# Recognition of a helix and its flanking loops on a bacterial ferredoxin domain

The surface covered by the binder comprised a short helix, bearing glutamates and a phenylalanine, and neighboring loops that presented tyrosine, leucine and methionine. It belonged to a bacterial 2Fe-2S ferredoxin-type domain-containing protein, which an 87-residue minibinder faced with its second and third helices.

Target sequence: MFKVVIDPQGLEARLLPGSCLTELEFELYGQESVSFGCKVGACGACVVEVVEGLANLGIKGCDEQRFLETLGYSRETFRLACQCHLNGAVRIRAVSSLHE

Starting binder: SMRDLVYELIRRAERMASQPYSEYVIFYAERIVRILREDLRNGRMSLARFEDFLELAIRHLEASSDPDARKLYDVVMDIYERFRRMQ

The two are predicted to dock like this:
Amino acid sequence: MFKVVIDPQGLEARLLPGSCLTELEFELYGQESVSFGCKVGACGACVVEVVEGLANLGIKGCDEQRFLETLGYSRETFRLACQCHLNGAVRIRAVSSLHE
Amino acid sequence: SMRDLVYELIRRAERMASQPYSEYVIFYAERIVRILREDLRNGRMSLARFEDFLELAIRHLEASSDPDARKLYDVVMDIYERFRRMQ
């Protein structure tokens, strides 16, 4: 299992290797951690900033990068959590949604 | 009652976690037990919350390719269908 740490609250979750980060919704059910909406990379509810372990989340595709840029998150450290698959330990921070 | 179904799901998931199923099934069964017991302990269990939890669990179990996942899915689905009939 791989550890996911969610800042700033320091929540810890352990997920099976290869898990999509949408598993956090189930693993941490009832706790405020990462918000999920569409889960297909189309709504921006699950934007996270990767503090540590970016390489452990799989490759950011061109469509994901393009979408993040439309939301104002152009740096390589921004990911859509619903598009991430866990291959090692990570530390992330949820980004508050500013879109309404 | 909803509370009876919650306790039944806990009992069945605990039983599965104590049997020689895959690591996936044991992990998810223990997760289900942990969450439900915590909700009961803290007074957070409601009809809406239990329905939401069951649907969430079903979605994650349904997506699995683990050969034993169907066994846990069937347990959760049985509880869910009985819960829905009470509504």
């Amino acid at each position: 299992m791989f550890k996911v740490v969610i800042d700033p609250q320091g929540l810890e979750a352990r997920l099976l290797p290869g898990s999509c980060l949408t598993e956090l919704e189930f693993e941490l059910y009832g706790q405020e951690s990462v918000s999920f909406g569409c889960k297909v990379g189309a709504c921006g509810a699950c934007v996270v900033e990767v503090v540590e372990g970016l390489a452990n989340l799989g490759i950011k595709g061109c469509d994901e990068q393009r979408f993040l840029e439309t939301l104002g998150y152009s740096r390589e450290t921004f990911r859509l959590a619903c598009q991430c698959h866990l291959n090692g330990a990570v530390r992330i921070r949820a980004v508050s949604s500013l879109h309404e | 009652s909803m509370r009876d179904l919650v306790y039944e799901l806990i009992r069945r998931a605990e039983r599965m976690a104590s049997q020689p199923y895959s690591e996936y099934v044991i992990f998810y069964a223990e997760r289900i037990v942990r969450i439900l017991r915590e909700d009961l302990r803290n007074g957070r269990m409601s009809l809406a919350r239990f329905e939401d939890f069951l649907e969430l669990a079903i979605r994650h179990l349904e997506a699995s390719s683990d050969p034993d996942a169907r066994k846990l899915y069937d347990v959760v689905m049985d509880i869910y269908e009985r819960f829905r009939r009470m509504q």

All structures were computed, and every effect came from comparing predicted interfaces, not from measurement. Each variant was built on and compared with the template, the best design up to that point. Mutations always refer to the binder.

## Around target Tyr29 and the interface margins

The first variant, Y24F+R34I+F53Q, altered binder Tyr24, which lay against target Leu16; Arg34, which bonded to the side chain and backbone of target Glu27; and Phe53, which rested on target Phe26 and Tyr29. Predicted binding was far weaker, and no reliable pose emerged. Losing a salt bridge or an aromatic contact could have been responsible, but the mutations were not separated.

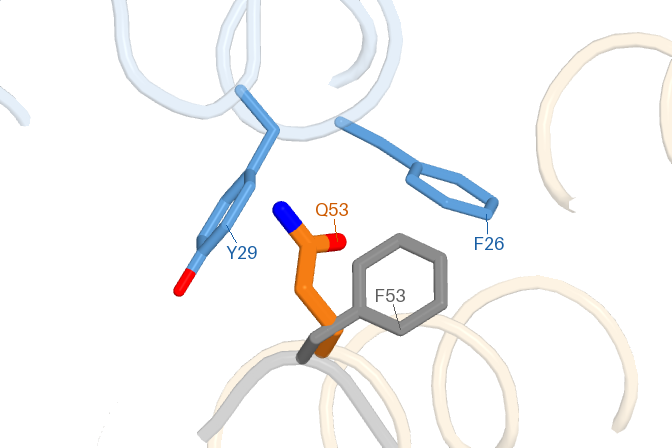
F53Q overlaid on the earlier pose near target Phe26 and Tyr29, with the old side chain gray, the new one orange and target residues blue. Throughout, dashed lines are the polar contacts of just the one model drawn; the text goes by what most predictions agree on, which may be fewer bonds.

S64R replaced a loop serine that had no lasting contact with the target. The predicted effect was strongly negative. The binder could no longer be placed with confidence, a result the original contacts did not explain.

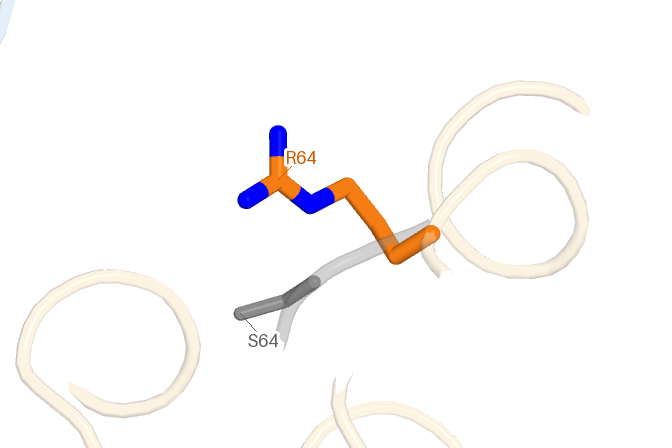
S64R, with no target residue near enough to be drawn.

In R34Q+D39S+R49K, binder Arg34 had paired with target Glu27, Asp39 had grazed target Tyr29, and Arg49 had lain against that tyrosine and hydrogen-bonded to it through backbone. The variant came out far behind in the prediction, without a trustworthy pose. Glutamine cannot form a salt bridge and lysine offers fewer hydrogen-bond donors than arginine, so either may have contributed.

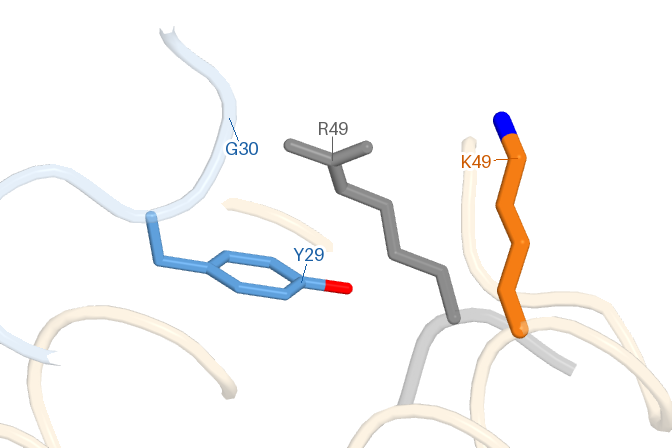
R49K beside target Tyr29 and Gly30.

## The center, at target Glu23 and Phe26

Y28D exchanged a tyrosine that touched target Leu16, Glu23 and Phe26 and hydrogen-bonded to Glu23. It was predicted to impair binding. Aspartate only brushed Phe26, and binder His60 also lost its hydrogen bond to target Glu23. In this setting, apparently, nothing compensated for the missing ring and bonds.

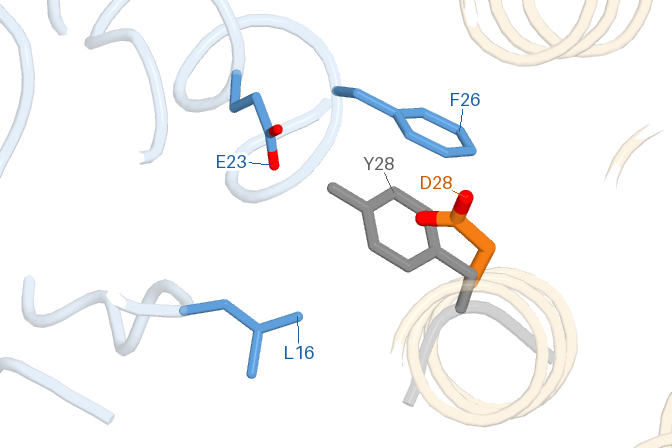
Y28D among target Leu16, Glu23 and Phe26.

Y28R+R31Q+I32T changed the same tyrosine, along with binder Arg31, which formed salt bridges to target Glu23 and Glu27, and Ile32, which skimmed target Phe26. Predicted binding fell steeply, leaving the pose uncertain. Removing the arginine between the glutamates was one plausible cause among several.

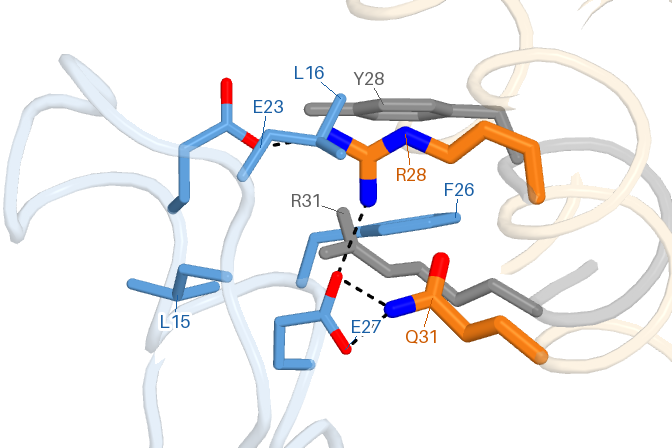
R31Q and Y28R with target Leu15, Leu16, Glu23, Phe26 and Glu27.

R31K altered only that arginine, which had also lain against target Phe26 and Glu27. The mutation was predicted to be very harmful, and no dependable complex was obtained. Since lysine kept the charge, the site probably needed the flat guanidinium group, which can span carboxylates and rest against a ring.

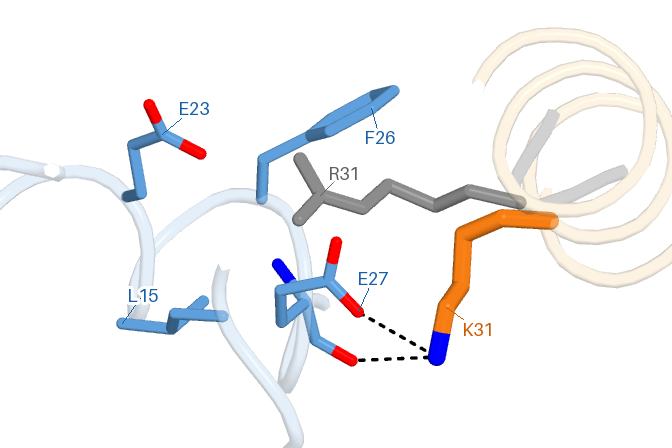
R31K near target Leu15, Glu23, Phe26 and Glu27.

F27M replaced the binder ring that covered target Met1 and Leu16. This variant finished far behind in the prediction, with its placement unresolved. Methionine is also hydrophobic, so its shape or flexibility may have suited the patch poorly.

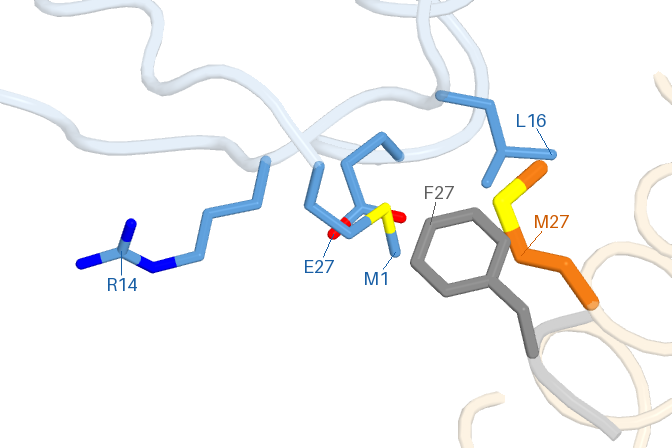
F27M facing target Met1, Arg14, Leu16 and Glu27.

E23Y+Y28I+H60R involved binder Glu23, in faint contact with target Leu16; Tyr28, bonded to target Glu23; and His60, which shared that partner and touched target Phe26. The predicted effect was severely negative, and no credible pose remained. Both original hydrogen-bond donors had been replaced at once, which perhaps unsettled the center.

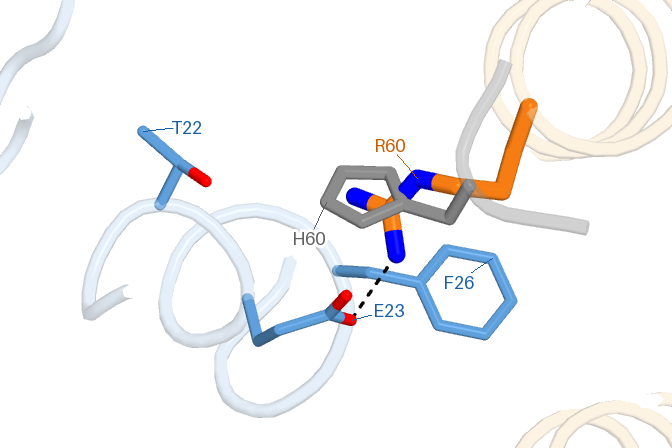
H60R beside target Thr22, Glu23 and Phe26.

F53Y added a hydroxyl to the binder ring lying against target Phe26 and Tyr29. Predicted binding was much weaker, with no convincing arrangement of the partners. This aromatic cluster may have lacked room or a hydrogen-bond partner for a polar group, an interpretation also consistent with the earlier glutamine.

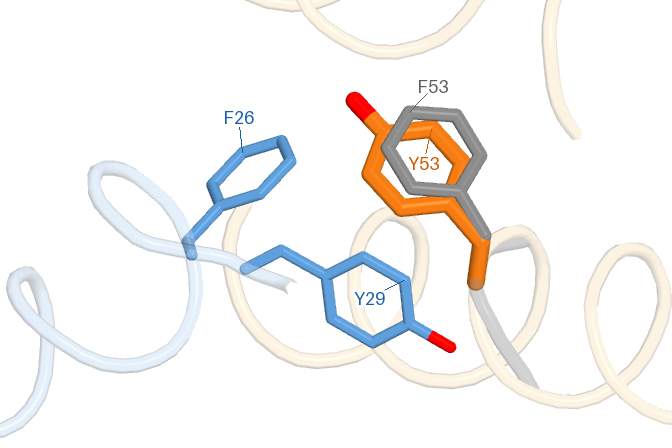
F53Y against target Phe26 and Tyr29.

H60E substituted the binder histidine that bonded to target Glu23 and contacted Phe26. It was predicted to impair binding greatly and gave no reliable pose. A carboxylate would probably be repelled by the acidic helix, and, like the earlier arginine, glutamate lacked histidine's compact ring.

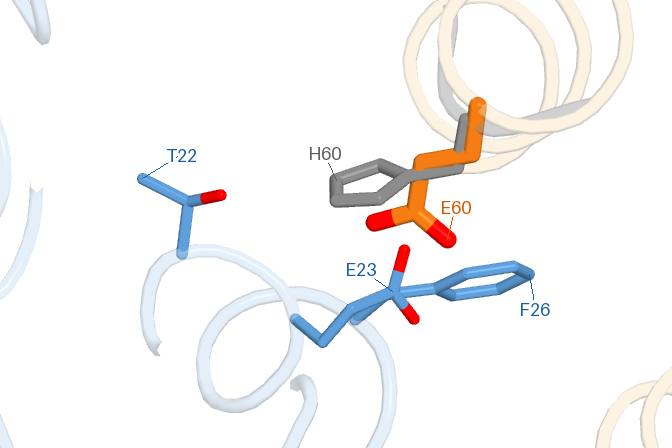
H60E overlaid on the earlier pose near target Thr22, Glu23 and Phe26.

## The flank at target Met1 and Leu16

F27V returned to the binder phenylalanine over target Met1 and Leu16. Predicted binding was stronger, and the variant became the template. Valine retained the Met1 contact but not the one with Leu16. Its short, branched side chain may have let the helices settle better, although size alone could not explain why phenylalanine had outperformed methionine.

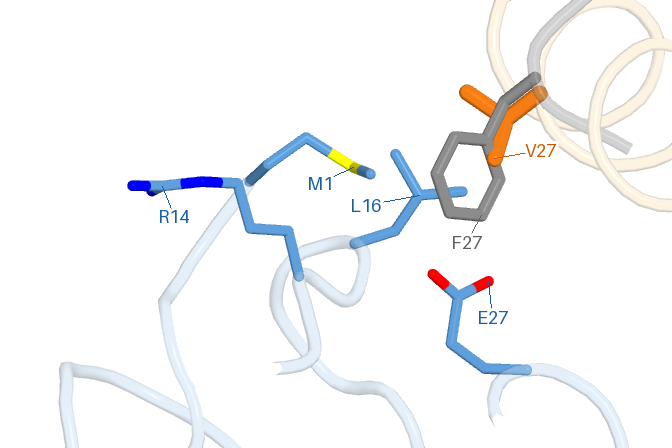
F27V facing target Met1, Arg14, Leu16 and Glu27.

Y7N+V27H+S65D replaced that valine, on target Met1, together with binder Tyr7 and Ser65, neither in steady contact with the target. The combination was predicted to be very harmful. Histidine reached both Met1 and Leu16, while the other new residues stayed out of contact. Polarity on a hydrophobic patch, or changes within the binder, could have caused the decline.

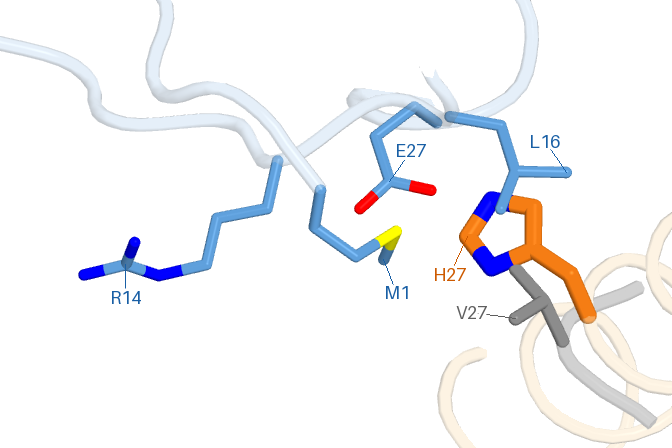
V27H near target Met1, Arg14, Leu16 and Glu27.

V27L lengthened the side chain touching target Met1 by one carbon. It came out far behind in the prediction, and the pose became unreliable. As with methionine, hydrophobicity was evidently insufficient; valine's shortness and branching near the backbone probably mattered.

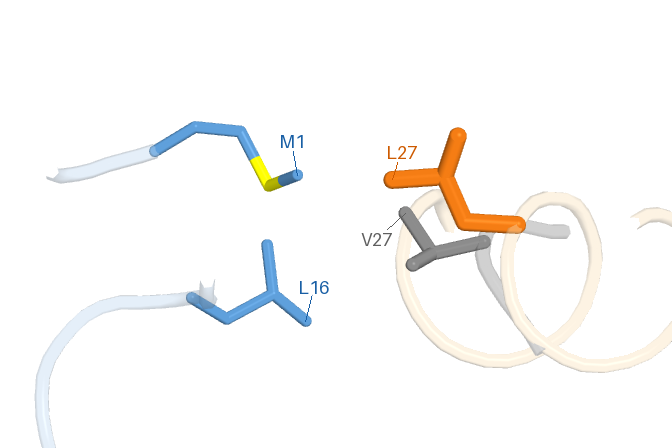
V27L beside target Met1 and Leu16.

## The two ends of the target helix

Y28L+R34I+R49L put aliphatic residues in place of binder Tyr28, Arg34 and Arg49, which hydrogen-bonded with target Glu23, Glu27 and Tyr29, respectively. Predicted binding was far weaker, and no pose could be trusted. None of the new side chains could form hydrogen bonds, a likely disadvantage, though individual costs were unknown.

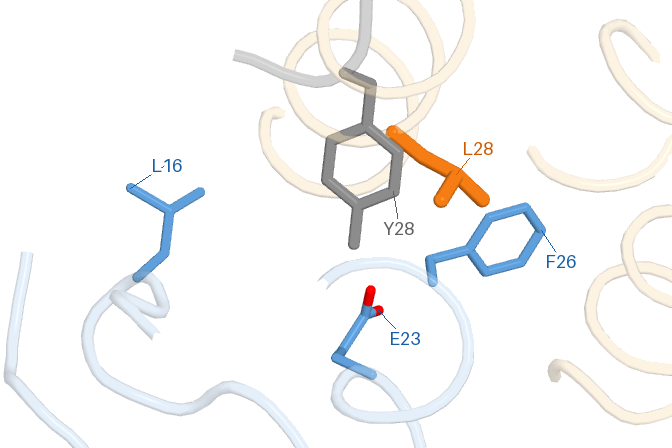
Y28L among target Leu16, Glu23 and Phe26.

E38R reversed the charge of a second-helix residue that had no persistent target contact. The predicted effect was positive, and the mutation joined Val27 in the template. Arginine hydrogen-bonded to the backbone of target Tyr29. Its reach probably supplied an extra anchor, and its charge may have suited the acidic surface.

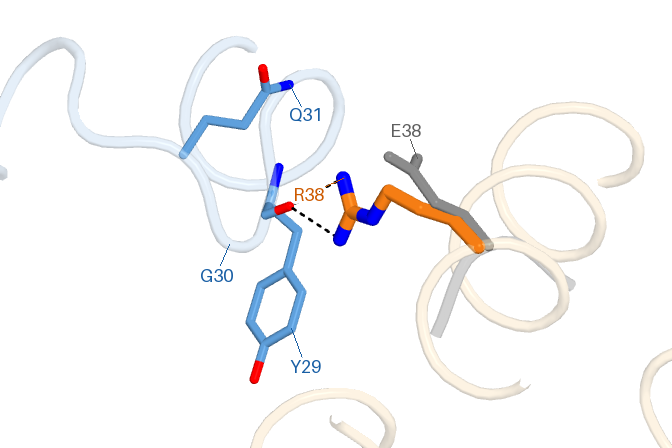
E38R next to target Tyr29, Gly30 and Gln31.

Y24S+Y28D+S64R changed binder Tyr24, on target Leu16; Tyr28, bonded to target Glu23 and touching Phe26; and the unengaged Ser64. The variant came out ahead in the prediction, and all three mutations entered the template. Ser24 only grazed Leu16, while Asp28 touched Phe26 but sat near the like charge of target Glu23. Arg64 formed a salt bridge with that glutamate, binder His60 switched from it to target Glu25, and binder Val27 reached Leu16.

Y28D and S64R had each been predicted to be harmful alone in the starting design. Perhaps smaller side chains now let arginine approach and offset the neighboring acids, but the template had also changed, so no single mutation could be credited.

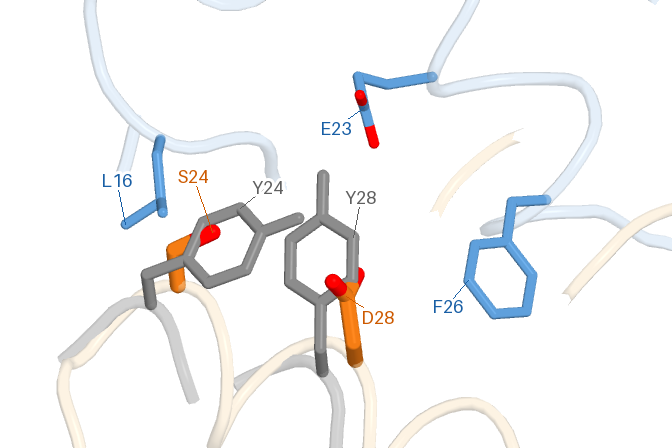
Y28D and Y24S with target Leu16, Glu23 and Phe26.

S24Y+I35V+D52L altered binder Ser24, at the edge of target Leu16, and Ile35 and Asp52, both against target Tyr29, to which the aspartate also hydrogen-bonded. It was predicted to impair binding sharply. Tyr24 regained Leu16 and Val35 still met Tyr29, but Leu52 scarcely reached it. Binder Arg49 lost its packing against Tyr29, Arg34 its bond to the target Glu27 backbone, and His60 its bond to target Glu25. These scattered losses suggested a shift of the whole interface.

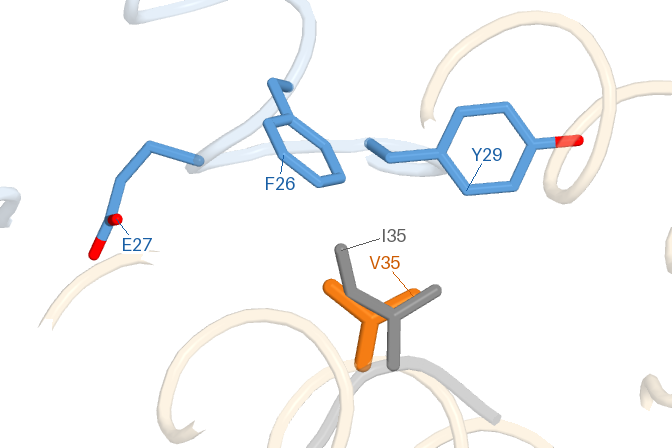
I35V near target Phe26, Glu27 and Tyr29.

E23D shortened the binder glutamate that by now rested on target Leu16. It was predicted to be harmless, with essentially no change, and the template was retained. Aspartate kept the contact, suggesting that side-chain length mattered little there.

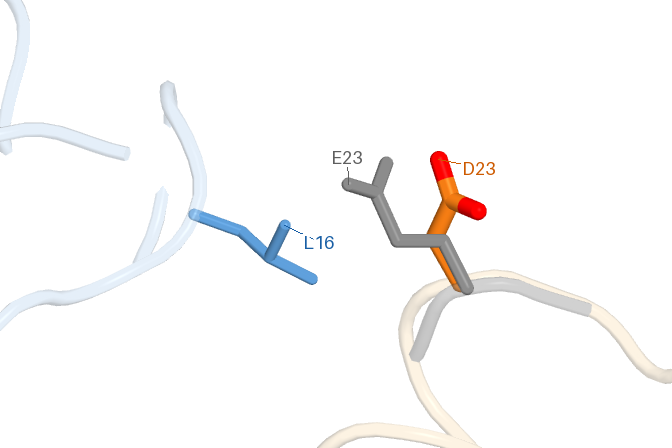
E23D beside target Leu16.

## The assembled interface

The best design overall carried Y24S+F27V+Y28D+E38R+S64R. Its predicted binding was far stronger than that of the starting binder, and its interface was modelled with confidence.

Final binder: SMRDLVYELIRRAERMASQPYSESVIVDAERIVRILRRDLRNGRMSLARFEDFLELAIRHLEARSDPDARKLYDVVMDIYERFRRMQ

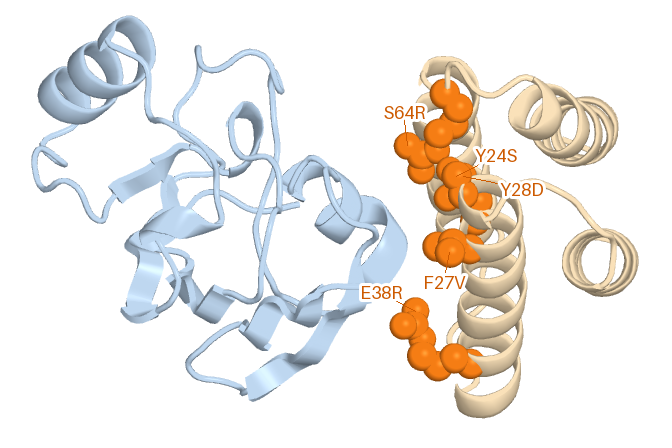
The final complex, with the target pale blue, the binder pale orange and the mutated side chains as orange spheres.

The predictions favored hydrophobic cover for target Phe26 and Tyr29, provided by binder Ile32, Ile35, Phe53, Leu56 and Ala57, with Asp52 and Arg38 hydrogen-bonding to the tyrosine's residue position and Arg49 packed alongside. For the target glutamates they favored arginine at binder positions 31, 34 and 64 and histidine at 60. Valine suited position 27, over target Met1 and Leu16, while binder position 23 accepted either acid. Ser24, Asp28 and Arg64 were supported only as a set, in the presence of Val27 and Arg38.

The choices to avoid, according to the predictions, were lysine at binder position 31, a hydroxyl on Phe53, an acid at 60, and methionine or leucine at 27. Combinations that removed Arg34 or Asp52 were also disfavored, although neither residue was tested alone.